A tryptophan projecting from a helix marks the centre of the site on the target, the UPF0147 protein PF0239 from Pyrococcus furiosus.

Target sequence: MIVEVVVMTNIEERINQIIQVLREQVVQDTAVPRNIRRAAEQAIEALQNKEKEPAVRAADAIAILEEISEDPNMPLHTRTIIWEVLGALEQIK

Starting antibody Fv: VH: QVQLVQSGAEVKKPGASVKVSCKAFGYTFTKYAIHWVRQAPGQGLEWVGWIYMGDNLTNYAQKFQGRVTMTRDTSISTAYMELSRLRSDDTAVYYCARTGLKYRHRFIWGQGTMVTVSS VL: DIQMTQSPSSVSASVGDRVTIACRASESTIGLLNWYQQRPGKAPQLLIYADSNLQSGVPSRFSGSGSGTDFTLTINSLQPEDFATYYCQQLPRGVLTFGGGTKLEIK

Every structure here is predicted, and every binding outcome is computed from those models rather than measured. Numbering is sequential along each chain.

At the start, heavy-chain Ala33, Trp50 and Tyr52 gather around target Trp83, and heavy-chain Asp55 forms a salt bridge with target Arg79. Light-chain Ile30 rests on a hydrophobic patch around target Ile18, Val21 and Val85.

What happens with heavy-chain A33V and light-chain G31A? Predicted affinity is far higher, and this mutant becomes the working design. The valine touches target Trp83 as its predecessor did, and the new alanine keeps a backbone hydrogen bond to target Glu84. Snugger packing or a stiffer loop might help, but the unchanged contacts settle neither.

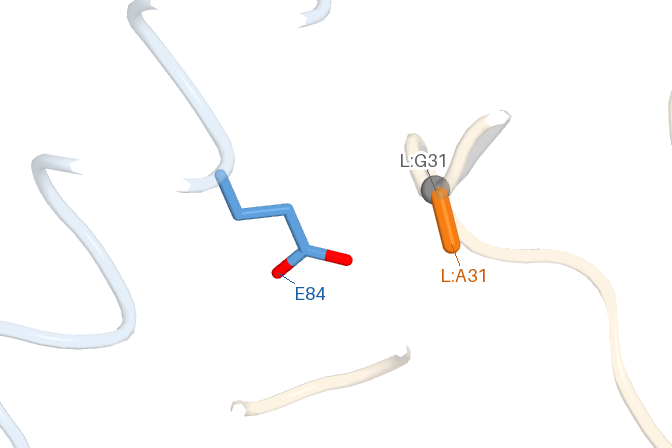
Light-chain G31A beside target Glu84, with old side chains gray, new ones orange and target residues blue. The close-ups each come from a single predicted structure, whose polar contacts are dashed; only those that persist from model to model count as bonds in the text.

How do heavy-chain N59Y and light-chain I30M fare? The mutant underperforms in silico and is set aside. The tyrosine adds contact with target Thr80, while the methionine lacks isoleucine's contact with target Ala88. Heavy-chain Val33 also leaves target Trp83, suggesting disturbed central packing.

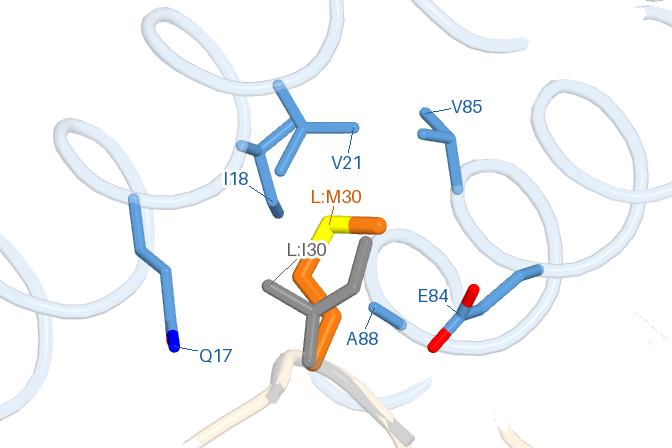
Light-chain I30M among target Ile18, Val21, Val85 and Ala88.

What follows from heavy-chain D55K and H105N? This is expected to be a far weaker binder, and it is dropped. The aspartate paired with target Arg79, and the histidine grazed target Glu90 and Gln91. Lysine could repel that arginine, but the mutant cannot be placed reliably, so its contacts are unknown.

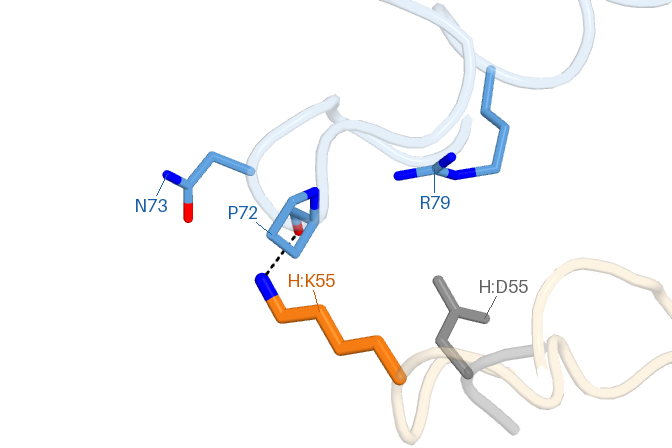
Heavy-chain D55K with target Pro72, Asn73 and Arg79.

And heavy-chain D55V with K102R? The pair is predicted to be neutral and is not kept. Valine gives up the salt bridge to target Arg79. Arginine, replacing a lysine that lay against target Leu86, forms salt bridges with target Glu66 and Glu90, so loss and gain may cancel.

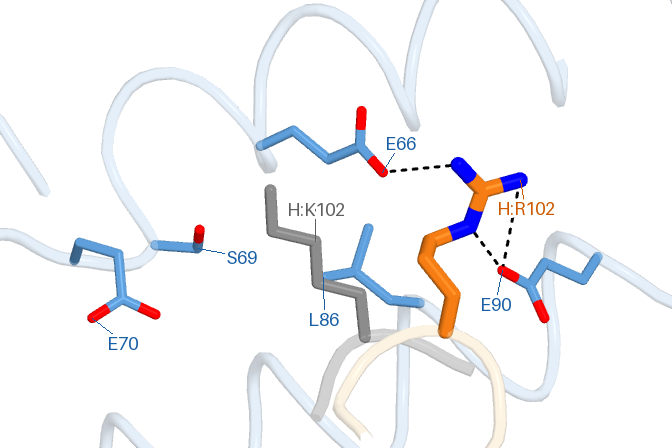
Heavy-chain K102R with target Glu66, Leu86 and Glu90.

What if heavy-chain K102R comes with Y103Q? This mutant outperforms in silico and becomes the working design. The arginine again pairs with target Glu66 and Glu90 and also reaches Ile62, while glutamine replaces tyrosine's packing on Glu90 with a hydrogen bond. Hydrogen-bond donors plausibly suit this acidic patch, and this time the bridge to target Arg79 survives.

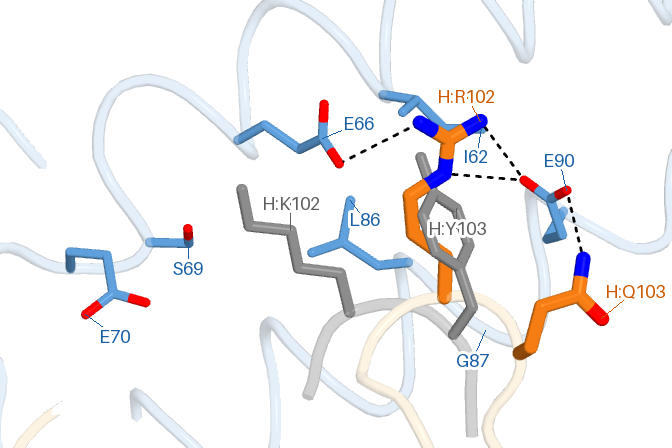
Heavy-chain K102R and Y103Q with target Ile62, Glu66 and Glu90.

What do heavy-chain N56G and light-chain L91D do? Predicted affinity is about the same, so the working design stands. The asparagine had no lasting target contact, the leucine only brushed target Glu84, and neither replacement engages the target. Elsewhere, some polar contacts form and others break.

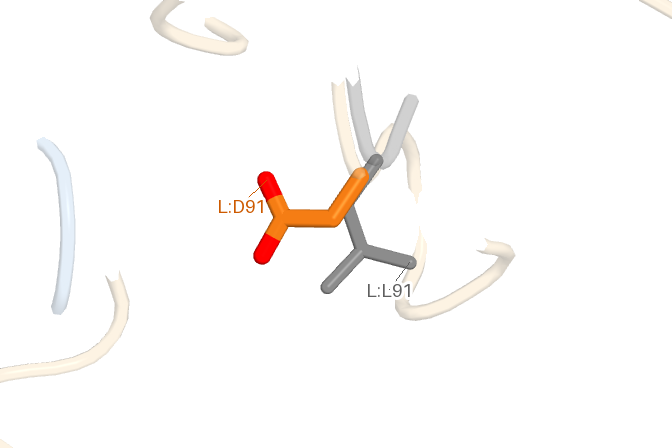
Light-chain L91D, with no target residue near enough to draw.

How does heavy-chain R102H combine with light-chain I30L? The pair is predicted to be deleterious and is discarded. Histidine hydrogen-bonds to target Glu66 but, being mostly uncharged, lacks arginine's salt bridges, a likely cost. Leucine stays on the hydrophobic patch, trading target Gln17 for Ala88, and may also contribute.

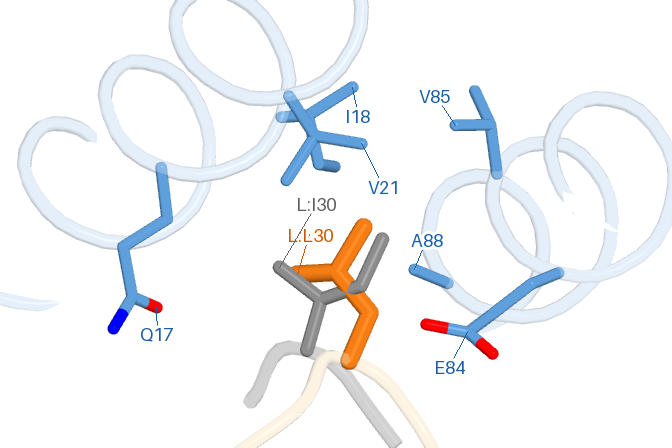
Light-chain I30L among target Gln17, Ile18, Val21 and Ala88.

What about heavy-chain D55R with light-chain A31P? Predicted affinity is far lower, and neither is kept. The arginine touches target Pro72 but puts a positive charge beside target Arg79, probably turning attraction into repulsion. Proline presses on target Glu84, which alanine only skimmed, and might also strain its loop.

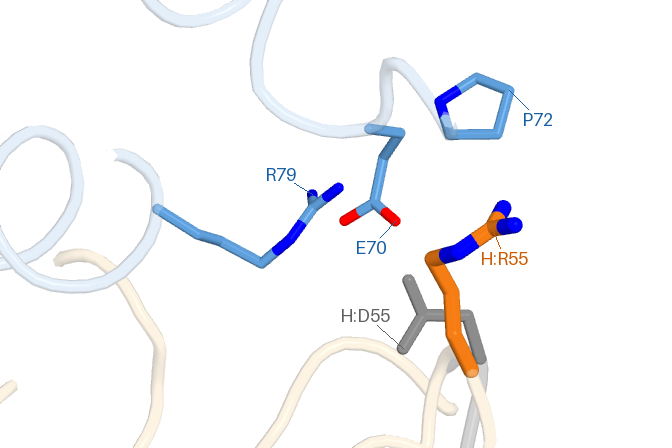
Heavy-chain D55R with target Glu70, Pro72 and Arg79.

Where do heavy-chain R104I and H105G lead? The mutant slightly underperforms in silico and is passed over. The arginine lay against target Trp83, Glu84 and Gly87, whereas isoleucine retains only Gly87. Glycine loses histidine's faint contacts. New packing by heavy-chain Gln103 on target Trp83 may soften the cost.

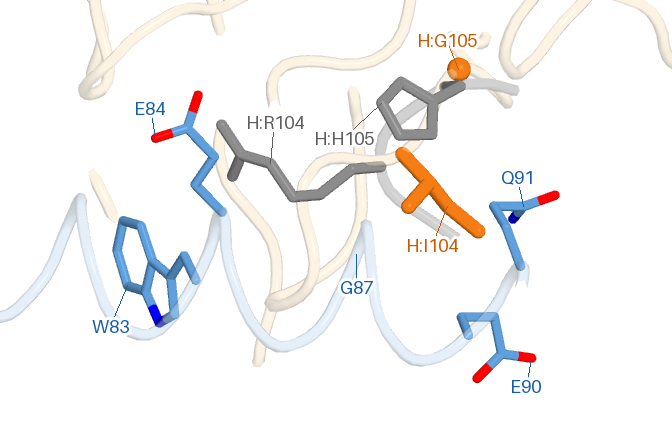
Heavy-chain R104I and H105G with target Trp83, Glu84 and Gly87.

What is the effect of heavy-chain L101F and light-chain A31H? They are predicted to be strongly deleterious and are dropped. Leucine touched target Trp83, but phenylalanine sits against target Glu66, while histidine lies closer against target Glu84 than alanine did. Other contacts shift too, suggesting that the added bulk forces a different fit.

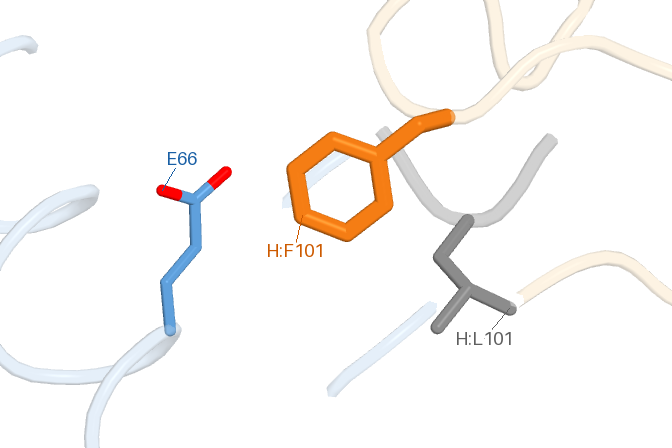
Heavy-chain L101F near target Glu66, with the old binder overlaid on the new pose.

How do heavy-chain R102Y and light-chain L32S compare with the working design? The mutant is expected to be a weaker binder and does not replace it. Tyrosine hydrogen-bonds to target Glu66 but cannot form arginine's salt bridges. Serine hardly reaches target Gln91, where leucine packed. Either loss could matter.

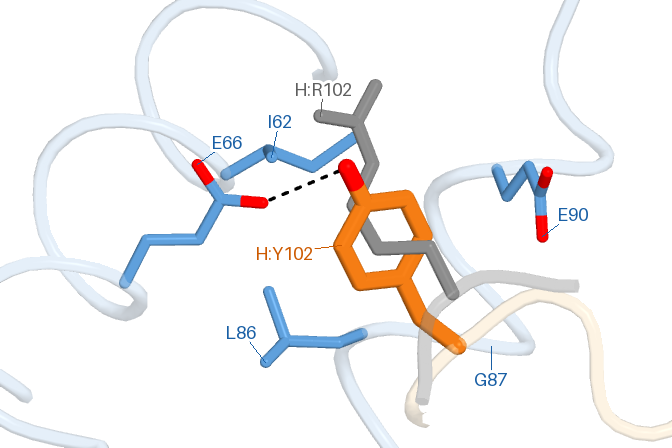
Heavy-chain R102Y with target Glu66, Leu86 and Glu90.

What if heavy-chain R102Y accompanies heavy-chain Y52K? This mutant underperforms by a wide margin in silico and is discarded. It gives no trustworthy placement from which to read contacts. Besides the arginine's salt bridges, it removes a tyrosine that touched target Trp83 and hydrogen-bonded to target Glu70, which may explain the larger drop.

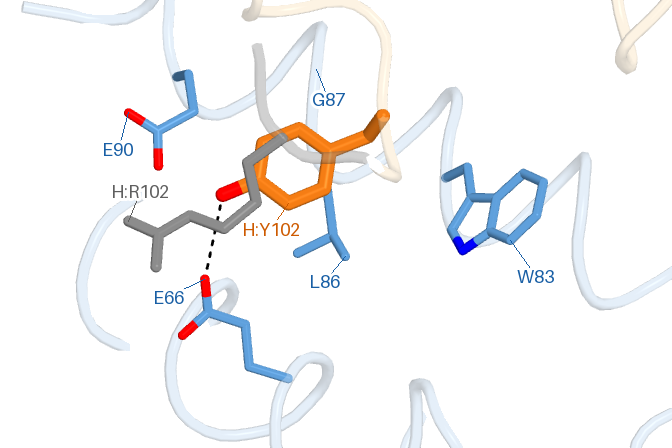
Heavy-chain R102Y near target Glu66 and Glu90, with the old binder overlaid on the new pose.

And heavy-chain R102Y with light-chain I30T? Predicted affinity is lower, so the working design stays. Tyrosine again offers target Glu66 a hydrogen bond in place of a salt bridge. Threonine gains hydrogen bonds to target Arg14 and Glu84 but loses contact with Val85. The new polar contacts apparently fail to repay the lost charge pairing and packing.

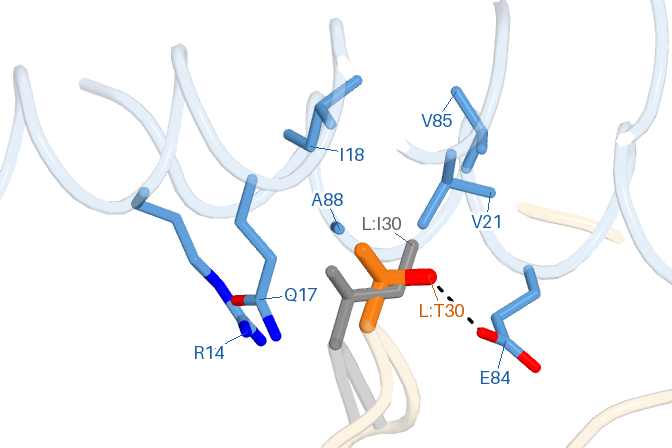
Light-chain I30T with target Arg14, Glu84 and Val85.

What comes of heavy-chain D55K with light-chain R93Y? The combination is predicted to be deleterious and is not kept. Lysine forfeits the bridge to target Arg79, a plausible cause, and merely grazes target Glu70. The tyrosine packs against target Val21, Ile81 and Glu84, and that position's backbone hydrogen bond moves from Glu84 to target Thr80.

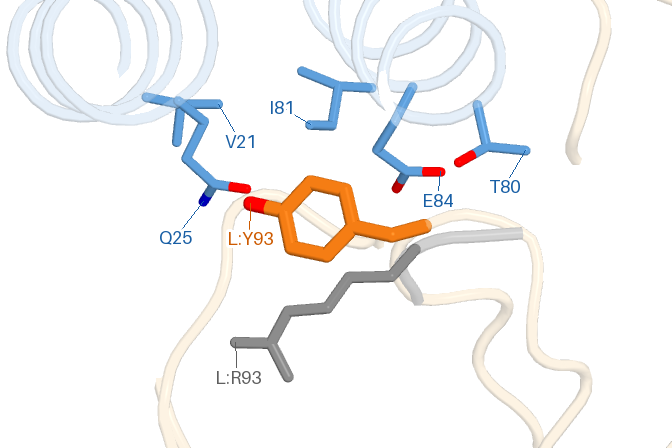
Light-chain R93Y with target Val21, Thr80, Ile81 and Glu84.

How does the design respond to heavy-chain V33A and H105N? It is expected to be a weaker binder, and both are rejected. Alanine loses valine's contact with target Trp83, and asparagine loses histidine's light touch on target Gly87 and Gln91. This fits a packing role for valine, though the paired mutation prevents proof.

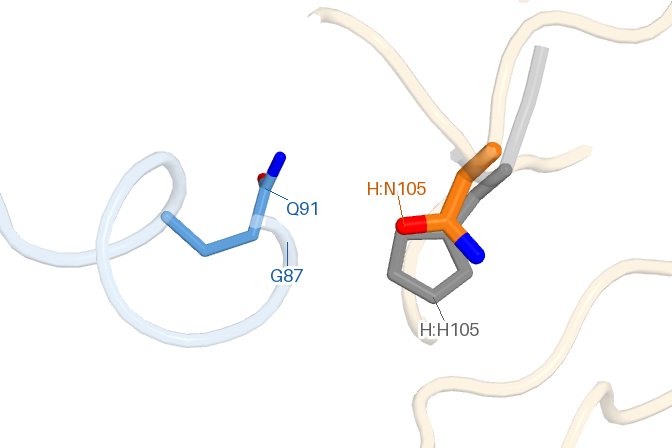
Heavy-chain H105N with target Gly87 and Gln91.

What do heavy-chain F29S and T99Q bring? They are predicted to be beneficial and enter the working design. Neither position holds the target before or after, so direct contacts do not explain the gain. Heavy-chain Gln103 and Arg104 gain backbone hydrogen bonds to target Glu90, and Arg104 bonds to the backbone of target Trp83, while heavy-chain Arg102 loses its Glu90 salt bridge. The loop may have settled differently.

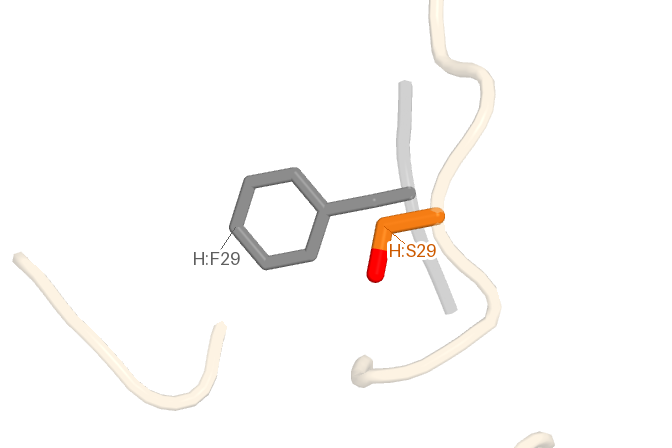
Heavy-chain F29S, with no target residue near enough to draw.

The best design overall carries heavy-chain F29S, A33V, T99Q, K102R and Y103Q with light-chain G31A. Its predicted affinity is far higher than the starting design's, and its interface is modelled with confidence.

Final sequence: VH: QVQLVQSGAEVKKPGASVKVSCKAFGYTSTKYVIHWVRQAPGQGLEWVGWIYMGDNLTNYAQKFQGRVTMTRDTSISTAYMELSRLRSDDTAVYYCARQGLRQRHRFIWGQGTMVTVSS VL: DIQMTQSPSSVSASVGDRVTIACRASESTIALLNWYQQRPGKAPQLLIYADSNLQSGVPSRFSGSGSGTDFTLTINSLQPEDFATYYCQQLPRGVLTFGGGTKLEIK

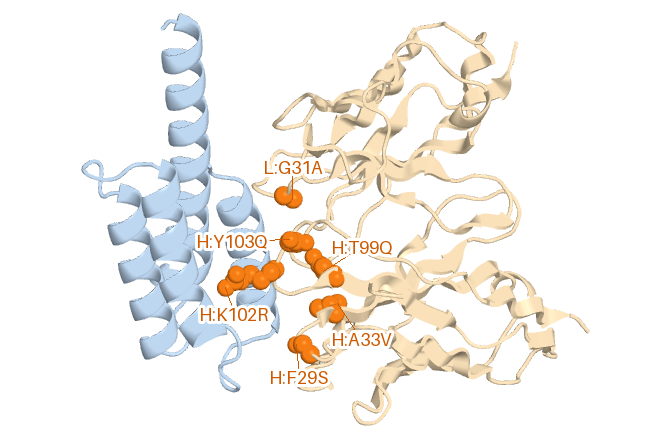
The final complex, with the target pale blue, the binder pale orange and side chains that differ from the start as orange spheres.

The predictions favor hydrophobic and aromatic packing around target Trp83, supplied by heavy-chain Val33, Trp50, Tyr52 and Leu101, with Arg104 alongside. They also favor complementary polar groups nearby: heavy-chain Asp55 facing target Arg79, heavy-chain Arg102 facing target Glu66, and hydrogen bonds from heavy-chain Gln103 and Arg104 to target Glu90. On the light chain, the preferred set is Ile30 on the hydrophobic patch, a small Ala31 beside target Glu84, and Leu32 against target Gln91.

Because mutations came in pairs, each individual preference is an inference. With that caution, the predictions argue against positive charge at heavy-chain 52 or 55, histidine or tyrosine at heavy-chain 102, rings at heavy-chain 101 or light-chain 31, and methionine, leucine or threonine in place of light-chain Ile30.